# Editing a minibinder against phosphoglycerate mutase

The target is phosphoglycerate mutase from Actinomycetes.

Target sequence: MIRVLLVRHGETEWNGQGRLQGRRDIALSETGRADARTLAPSLLPYRPRLVVTSALRRTRETAEALGVATGRADARLDEAHLGRWEGESSSALADADPVAYRDWRAGRLRPPGGESFEELTTRVLDAVAQAVAEAAGAGERSVLIVTHGGPVRALLQRTVGLDPERTVPAHPASLCVLEVDEGSELTTPGACRLRLFNHAPSARDSEPSD

Starting binder sequence: NDSDSNLSSKEAAEILREQLEDIDLSDESKEEVREWLEAVKDASESGKILRETFKNRIQFAMVDDGLDPSGFKLR

Predicted structure:
């Protein structure tokens, strides 16, 4: 059994402003760094030697602030491409078309010029399956993945059936832990179990975002 | 201490590198921590922040060496 440690990157200035980030390469804020440092002790019991980040700077910067070993970047773990919604206020989009916004949050709608939930899910599953295989091949019992809200949502929906419409987004600088049976595909029924969802020692009441 | 808050991350890194030599870690883990410190010293905004992150880095290295990280404190 391998434990996948899913960390959503720490807060950025755009999270604080309620702006959707997508693939925009926004830096971690000072609050985000502090929150990551506070999260780090929660990772110690899992012995996270193997580290994978997305290709976006906010995940690398979160890993640096955690103090974990240097890892590799994998662009398949990037936030959903949000197309014309990138940079927009999430509340303004929700006010302008609440059905479209809700459908997007639920994984039923592609943002204009953006990526579908199915496309996101496919690439995230591929990246996580590779990370699990690397951990198993190295004789490790865990792998740390530092990623974004969209990838966490997609992975948990597809592996353990966590409904995105009925689940709040994982907080910035939060930890989810997914247990994976060795030698099983991630999507095989019963191959995965959710051990921990949205553990965030620095949590504030945050608005939903990408 | 609060006087370290005026140090650059580069200056703090020199102090932390010396402290690393006194920490009970394997030679391999010390080398990995030294490499990590060189990679991140310029990314940190202050010596105080680097010191806090370095403490976490050491605790991960201790766990990797099979040591108990609880109670670890920097000088």
């Amino acid at each position: 059994m391998i434990r996948v440690l899913l960390v959503r990157h720490g807060e950025t200035e755009w999270n604080g402003q309620g702006r959707l980030q997508g693939r925009r390469d926004i830096a971690l804020s000072e609050t985000g760094r502090a929150d990551a440092r506070t999260l780090a002790p929660s990772l110690l019991p899992y012995r996270p030697r193997l580290v994978v980040t997305s290709a976006l700077r906010r995940t690398r910067e979160t890993a640096e602030a955690l103090g974990v070993a240097t890892g590799r970047a994998d662009a398949r773990l990037d936030e959903a491409h949000l197309g014309r919604w990138e940079g927009e206020s999430s509340s303004a989009l929700a006010d302008a078309d609440p059905v479209a916004y809700r459908d997007w949050r639920a994984g039923r709608l592609r943002p204009p010029g953006g990526e579908s939930f199915e496309e996101l899910t496919t690439r995230v599953l591929d990246a996580v399956a590779q990370a699990v295989a690397e951990a198993a091949g190295a004789g490790e019992r865990s792998v740390l993945i530092v990623t974004h809200g969209g990838p966490v949502r997609a992975l948990l929906q597809r592996t353990v059936g966590l409904d995105p419409e009925r689940t709040v987004p994982a907080h910035p600088a939060s930890l989810c832990v997914l247990e994976v049976d060795e030698g099983s595909e991630l999507t095989t029924p019963g191959a995965c179990r959710l051990r921990l969802f949205n553990h965030a020692p620095s949590a504030r009441d945050s608005e939903p975002s990408d | 201490n609060d006087s370290d808050s005026n140090l650059s991350s580069k200056e703090a890194a020199e102090i932390l590198r010396e402290q690393l030599e006194d920490i009970d870690l394997s030679d391999e883990s010390k080398e990995e921590v030294r490499e990590w410190l060189e990679a991140v010293k310029d990314a940190s905004e202050s010596g105080k922040i680097l010191r806090e992150t370095f403490k976490n880095r050491i605790q991960f290295a201790m766990v990797d060496d099979g040591l108990d990280p609880s109670g670890f404190k920097l000088r």

All structures and effects described here are computed predictions of the interface, not measurements.

## Candidate 1

The starting binder, the first template, receives four edits: glutamate 45 to valine, glutamate 52 to alanine, arginine 57 to histidine and glutamine 59 to valine. The predicted effect is strongly negative. In the template, Glu52 forms a salt bridge with target Arg37, Arg57 lies against target Gly67 and Ala69, and Gln59 meets target Leu44. The candidate cannot be placed reliably, but shortening these side chains may cost more than is gained by removing Glu45's charge near target Glu30.

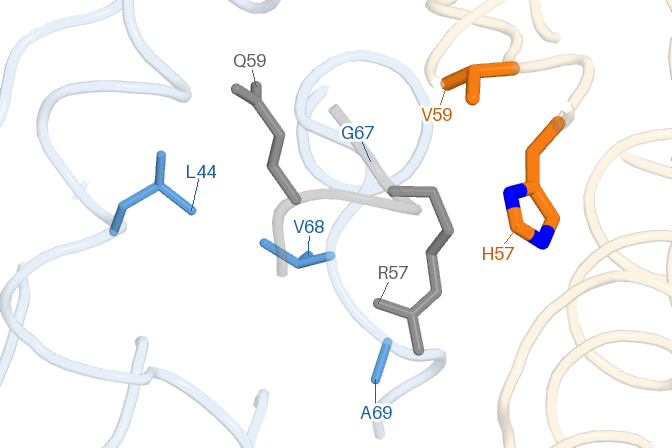
Arginine 57 to histidine and glutamine 59 to valine on the template's pose, with old side chains gray, new ones orange, and target Leu44, Gly67 and Ala69 blue. Here and below, any dashes link polar atoms that lie close in one sampled model; the text goes by what most predictions agree on, which may be fewer bonds.

## Candidate 2

Changing tryptophan 36 to glutamate, glutamate 52 to tyrosine and phenylalanine 60 to isoleucine has a large negative predicted effect. The template's Phe60, on helix 3, nestles among target Ala40, Leu43, Leu44, Pro48, Gly67 and Val68, while its Trp36 hydrogen-bonds to the backbone of that same valine. No dependable pose emerges, plausibly because this largely nonpolar patch loses both aromatic partners.

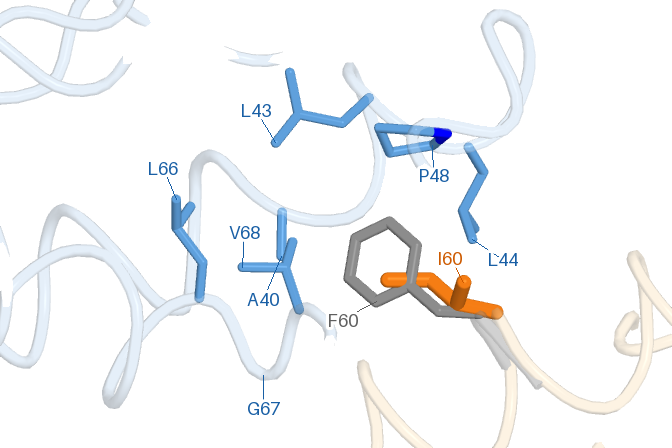
Phenylalanine 60 to isoleucine, overlaid on the template's pose among target Leu43, Leu44 and Val68.

## Candidate 3

The edits are threonine 53 to serine, phenylalanine 60 to histidine and aspartate 64 to tryptophan, and their predicted effect is sharply negative. In the template, Thr53 touches target Ala65 and Asp64 pairs with target Arg47. The new arrangement is uncertain, though a polar histidine is probably a poor substitute for phenylalanine among the target's leucines.

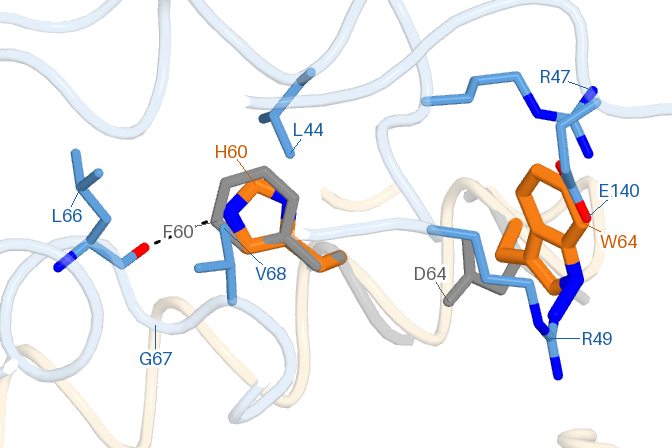
Phenylalanine 60 to histidine and aspartate 64 to tryptophan, with target Leu44, Arg47 and Arg49.

## Candidate 4

This candidate changes glutamine 59 to leucine, phenylalanine 60 to tryptophan and aspartate 64 to leucine. The predicted effect is strongly negative. Binder Trp60 still reaches the nonpolar patch but misses target Ala40 and Gly67, and binder Leu59 only grazes target Leu44. The salt bridges to target Arg47 and Arg37 both disappear. The larger ring may seat the helix less well, despite being aromatic.

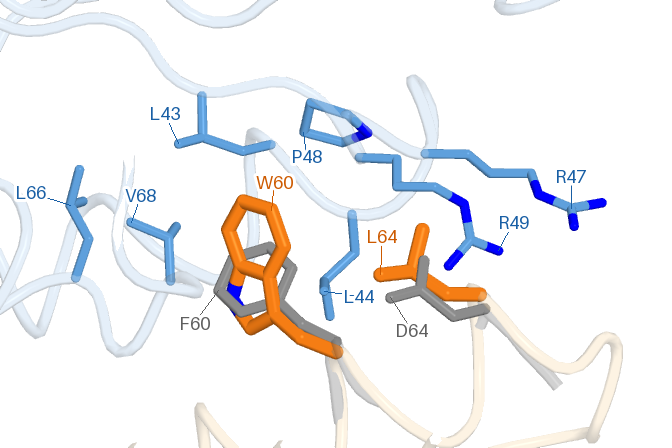
Phenylalanine 60 to tryptophan and aspartate 64 to leucine, with target Leu43, Leu44, Arg47 and Arg49.

## Candidate 5

With isoleucine 49 to leucine, glutamate 52 to arginine and phenylalanine 60 to glycine, the predicted effect is heavily negative. The binder finds no trustworthy placement. Glycine would leave the nonpolar patch uncovered and tends to loosen helices, while the new arginine would face the like charge of target Arg37.

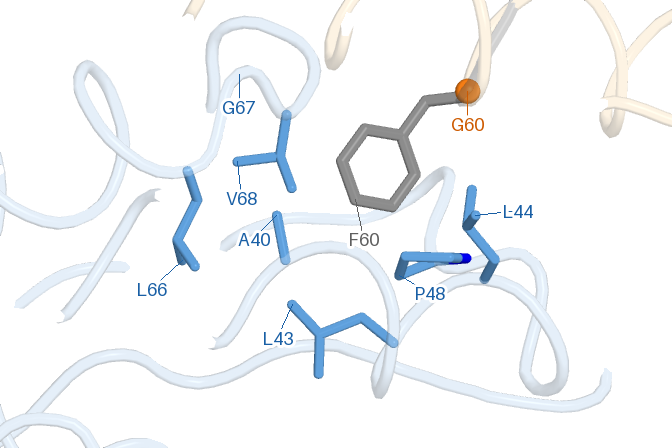
Phenylalanine 60 to glycine on the template's pose, with target Ala40, Leu44 and Val68.

## Candidate 6

Editing valine 40 to leucine, alanine 43 to leucine and glutamate 52 to arginine gives a negative predicted effect. The leucines add little: Leu40 rests on target Glu64 as valine does, and Leu43 merely brushes the target. Binder Arg52 puts a positive charge beside target Arg37, and the salt bridge to target Arg47 also goes. Trading attraction for repulsion is a likely contributor.

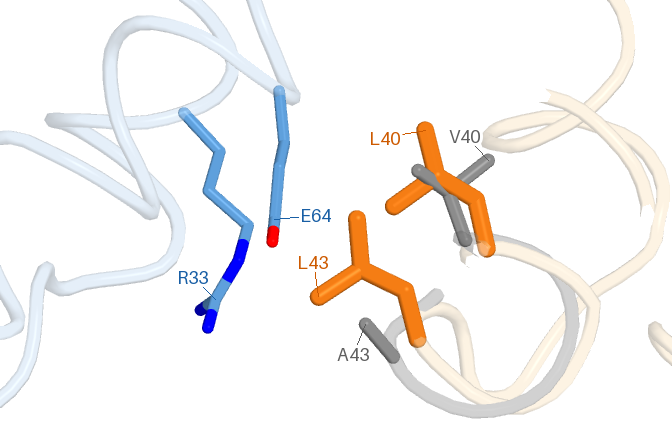
Alanine 43 to leucine and valine 40 to leucine, with target Arg33 and Glu64.

## Candidate 7

Four edits come together: glutamate 52 to glutamine, threonine 53 to tyrosine, valine 63 to methionine and aspartate 64 to tryptophan. Their predicted effect is negative, and large. The acids that pair with target Arg37 and Arg47 are removed, and tyrosine may be too bulky beside target Ala65. Without a reliable pose, the cause remains open.

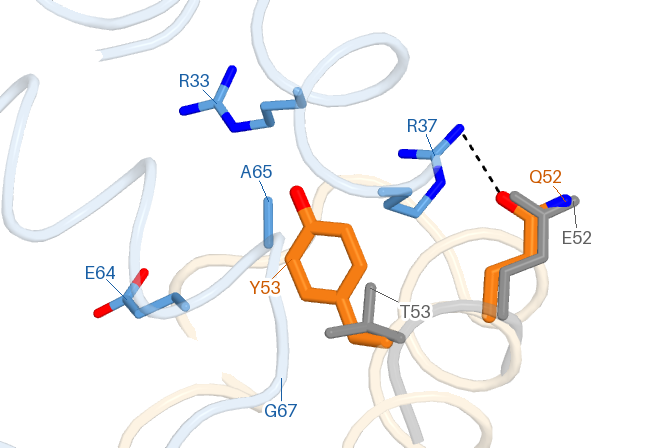
Threonine 53 to tyrosine and glutamate 52 to glutamine, with target Arg37, Glu64 and Ala65.

## Candidate 8

For glutamate 52 to tyrosine, threonine 53 to tyrosine and phenylalanine 60 to methionine, the predicted effect is strongly negative. The binder docks differently. Its Tyr53 takes over part of the patch, at target Leu44 and Val68, its Met60 lies on target Gly67 and Ala69, and its Tyr52 moves to target Arg49. These contacts apparently fail to replace the original fit.

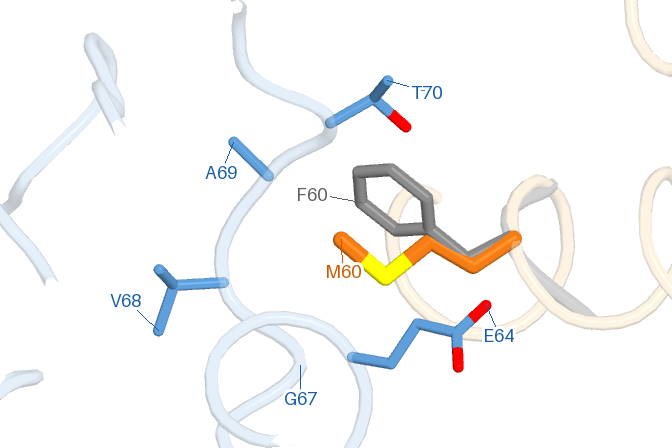
Phenylalanine 60 to methionine, with the template laid onto the candidate's pose near target Gly67 and Ala69.

## Candidate 9

The edits are valine 40 to isoleucine, glutamate 45 to leucine, asparagine 56 to methionine and phenylalanine 60 to leucine. A large negative effect is predicted, with no settled pose. Methionine cannot reproduce the hydrogen bond from binder Asn56 to the backbone of target Arg37, and leucine offers less surface than phenylalanine. Nonpolar character alone seems insufficient.

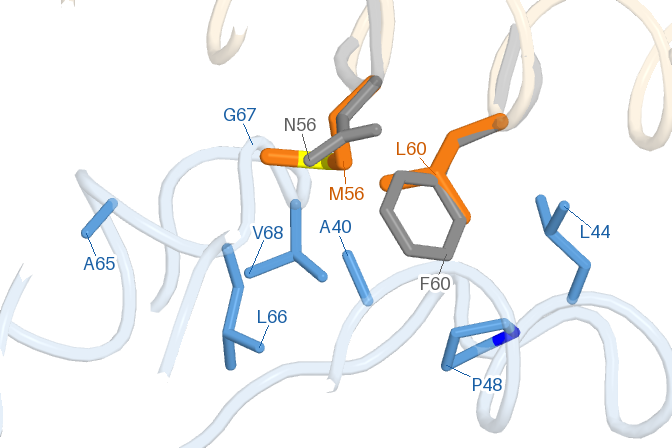
Phenylalanine 60 to leucine and asparagine 56 to methionine on the template's pose, with target Ala40, Leu44 and Val68.

## Candidate 10

Changing glutamate 45 to leucine, glutamate 52 to aspartate and threonine 53 to alanine has a sharply negative predicted effect. Yet binder Asp52 keeps the salt bridge to target Arg37, Ala53 still touches target Ala65, and Leu45 meets target Arg33. Although binder Ile49 parts from target Arg37, the contacts do not explain so large a drop.

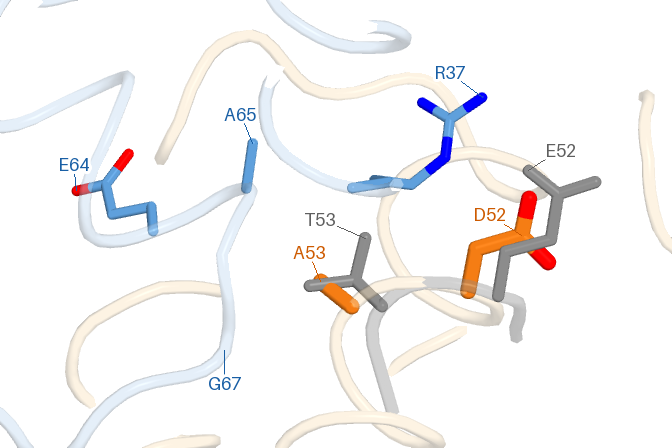
Threonine 53 to alanine and glutamate 52 to aspartate, with target Arg37 and Ala65.

## Candidate 11

This candidate combines asparagine 56 to isoleucine, valine 63 to phenylalanine and aspartate 64 to glutamine. The predicted effect is strongly negative, and the placement is doubtful. Isoleucine's side chain cannot hydrogen-bond to the backbone of target Arg37, and the added ring may crowd target Arg47.

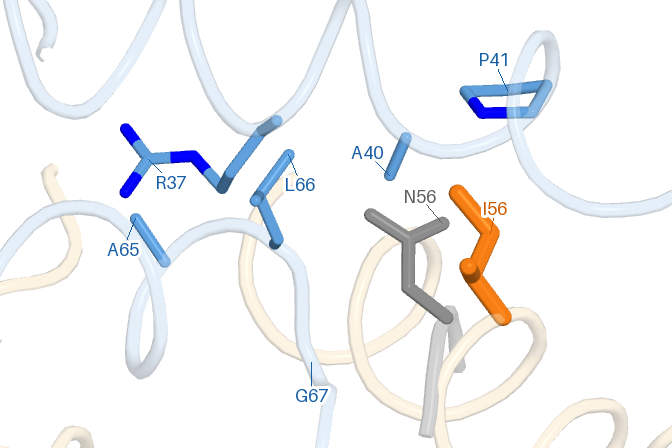
Asparagine 56 to isoleucine, with target Arg37, Ala40 and Pro41.

## Candidate 12

The edits are serine 3 to aspartate, leucine 50 to asparagine, valine 63 to alanine and aspartate 64 to alanine. The predicted effect is positive. In the binder's loop, Asn50 hydrogen-bonds to target Arg37, where leucine has no steady contact; an amide oxygen is a natural partner for arginine. The alanines only skim the target, giving up the salt bridge to its Arg47, and Asp3 makes no lasting contact.

Elsewhere, binder Glu32 gains a salt bridge to target Arg49, and Thr53 a hydrogen bond to the backbone of target Ala65. These polar links may outweigh the losses, though no single edit can be credited. All four pass into the new template.

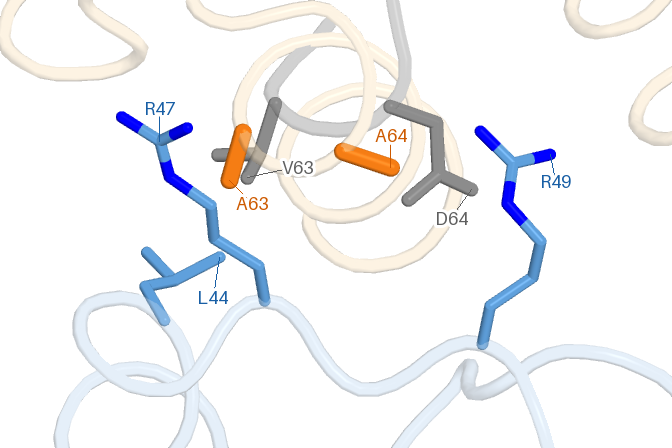
Aspartate 64 to alanine and valine 63 to alanine, with target Leu44, Arg47 and Arg49.

## Candidate 13

With glutamate 52 to lysine, phenylalanine 60 to aspartate and alanine 63 to isoleucine, the predicted effect is heavily negative. No convincing complex forms. In the template's arrangement, lysine would confront target Arg37 and aspartate would bury a charge in the nonpolar patch, both probably costly.

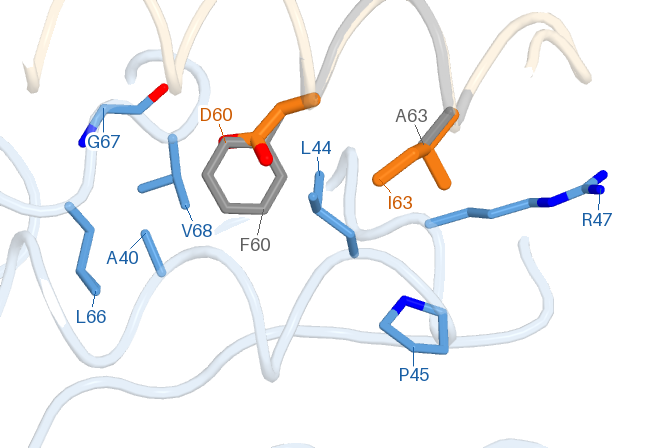
Phenylalanine 60 to aspartate and alanine 63 to isoleucine on the template's pose, with target Leu44, Arg47 and Val68.

## Candidate 14

Changing alanine 39 to glutamate, valine 40 to histidine and serine 44 to isoleucine has a positive predicted effect. On binder helix 2, Ala39 and Val40 scarcely reach the target, whereas Glu39 hydrogen-bonds to target Thr70 and His40 to target Glu64. Longer polar side chains appear to close the gap, although neither is tested alone. Binder Ile44, like the serine, has no steady contact. Binder Lys48 gains a backbone hydrogen bond to target Arg37 and leans on target Arg33 despite their like charges. The template takes up all three edits.

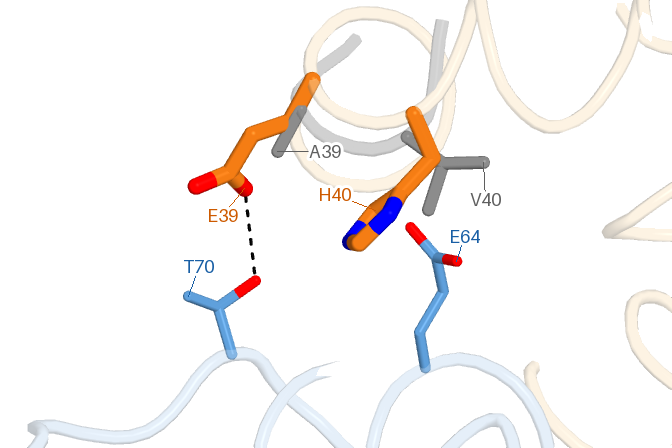
Valine 40 to histidine and alanine 39 to glutamate, with target Glu64 and Thr70.

## Candidate 15

The edits are glutamate 39 to asparagine, alanine 43 to glutamine and arginine 57 to methionine. Their predicted effect is strongly negative. The template's Arg57 lies along target Gly67, Val68 and Ala69 and hydrogen-bonds to the glycine's backbone, which methionine's side chain cannot do. The shorter Asn39 may also miss target Thr70, but the pose is too uncertain to tell.

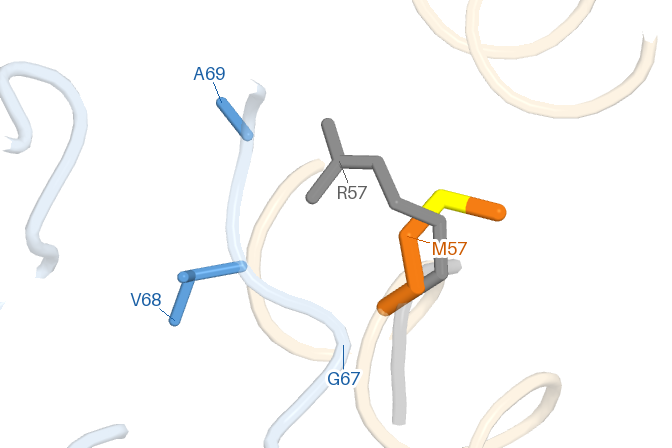
Arginine 57 to methionine on the template's pose, with target Gly67, Val68 and Ala69.

## What the predictions favor

The best design is candidate 14, which also carries the edits of candidate 12.

Final binder sequence: NDDDSNLSSKEAAEILREQLEDIDLSDESKEEVREWLEEHKDAIESGKINRETFKNRIQFAMAADGLDPSGFKLR

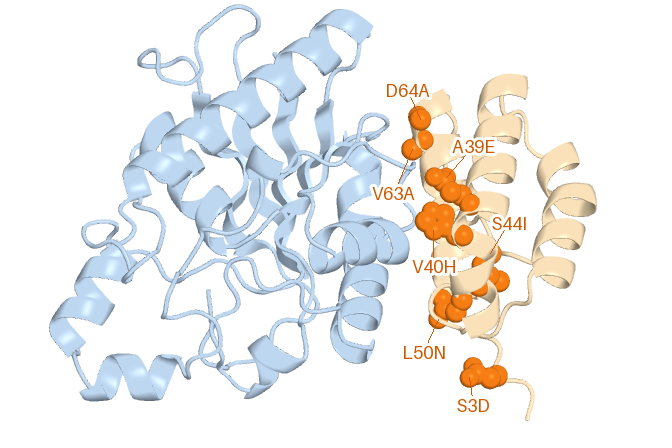
The final complex, with the target pale blue, the binder pale orange and side chains that differ from the start as orange spheres.

The predictions favor phenylalanine at binder position 60, covering the target's nonpolar patch around Leu43, Leu44 and Val68. Every candidate that replaces it fares far worse, though always with other edits present. Around it, they favor keeping binder Trp36, Thr53, Asn56 and Arg57, which hydrogen-bond to the target's backbone, and Glu52 beside target Arg37.

At the rim, they favor polar side chains that reach a partner: binder Asn50 for target Arg37, Glu39 for target Thr70 and His40 for target Glu64. Alanine is tolerated at binder positions 63 and 64, whereas bulkier replacements appear only in poorer candidates. The predictions argue against a positive charge at binder position 52, a large ring at 53, and side chains unable to hydrogen-bond at 56 or 57.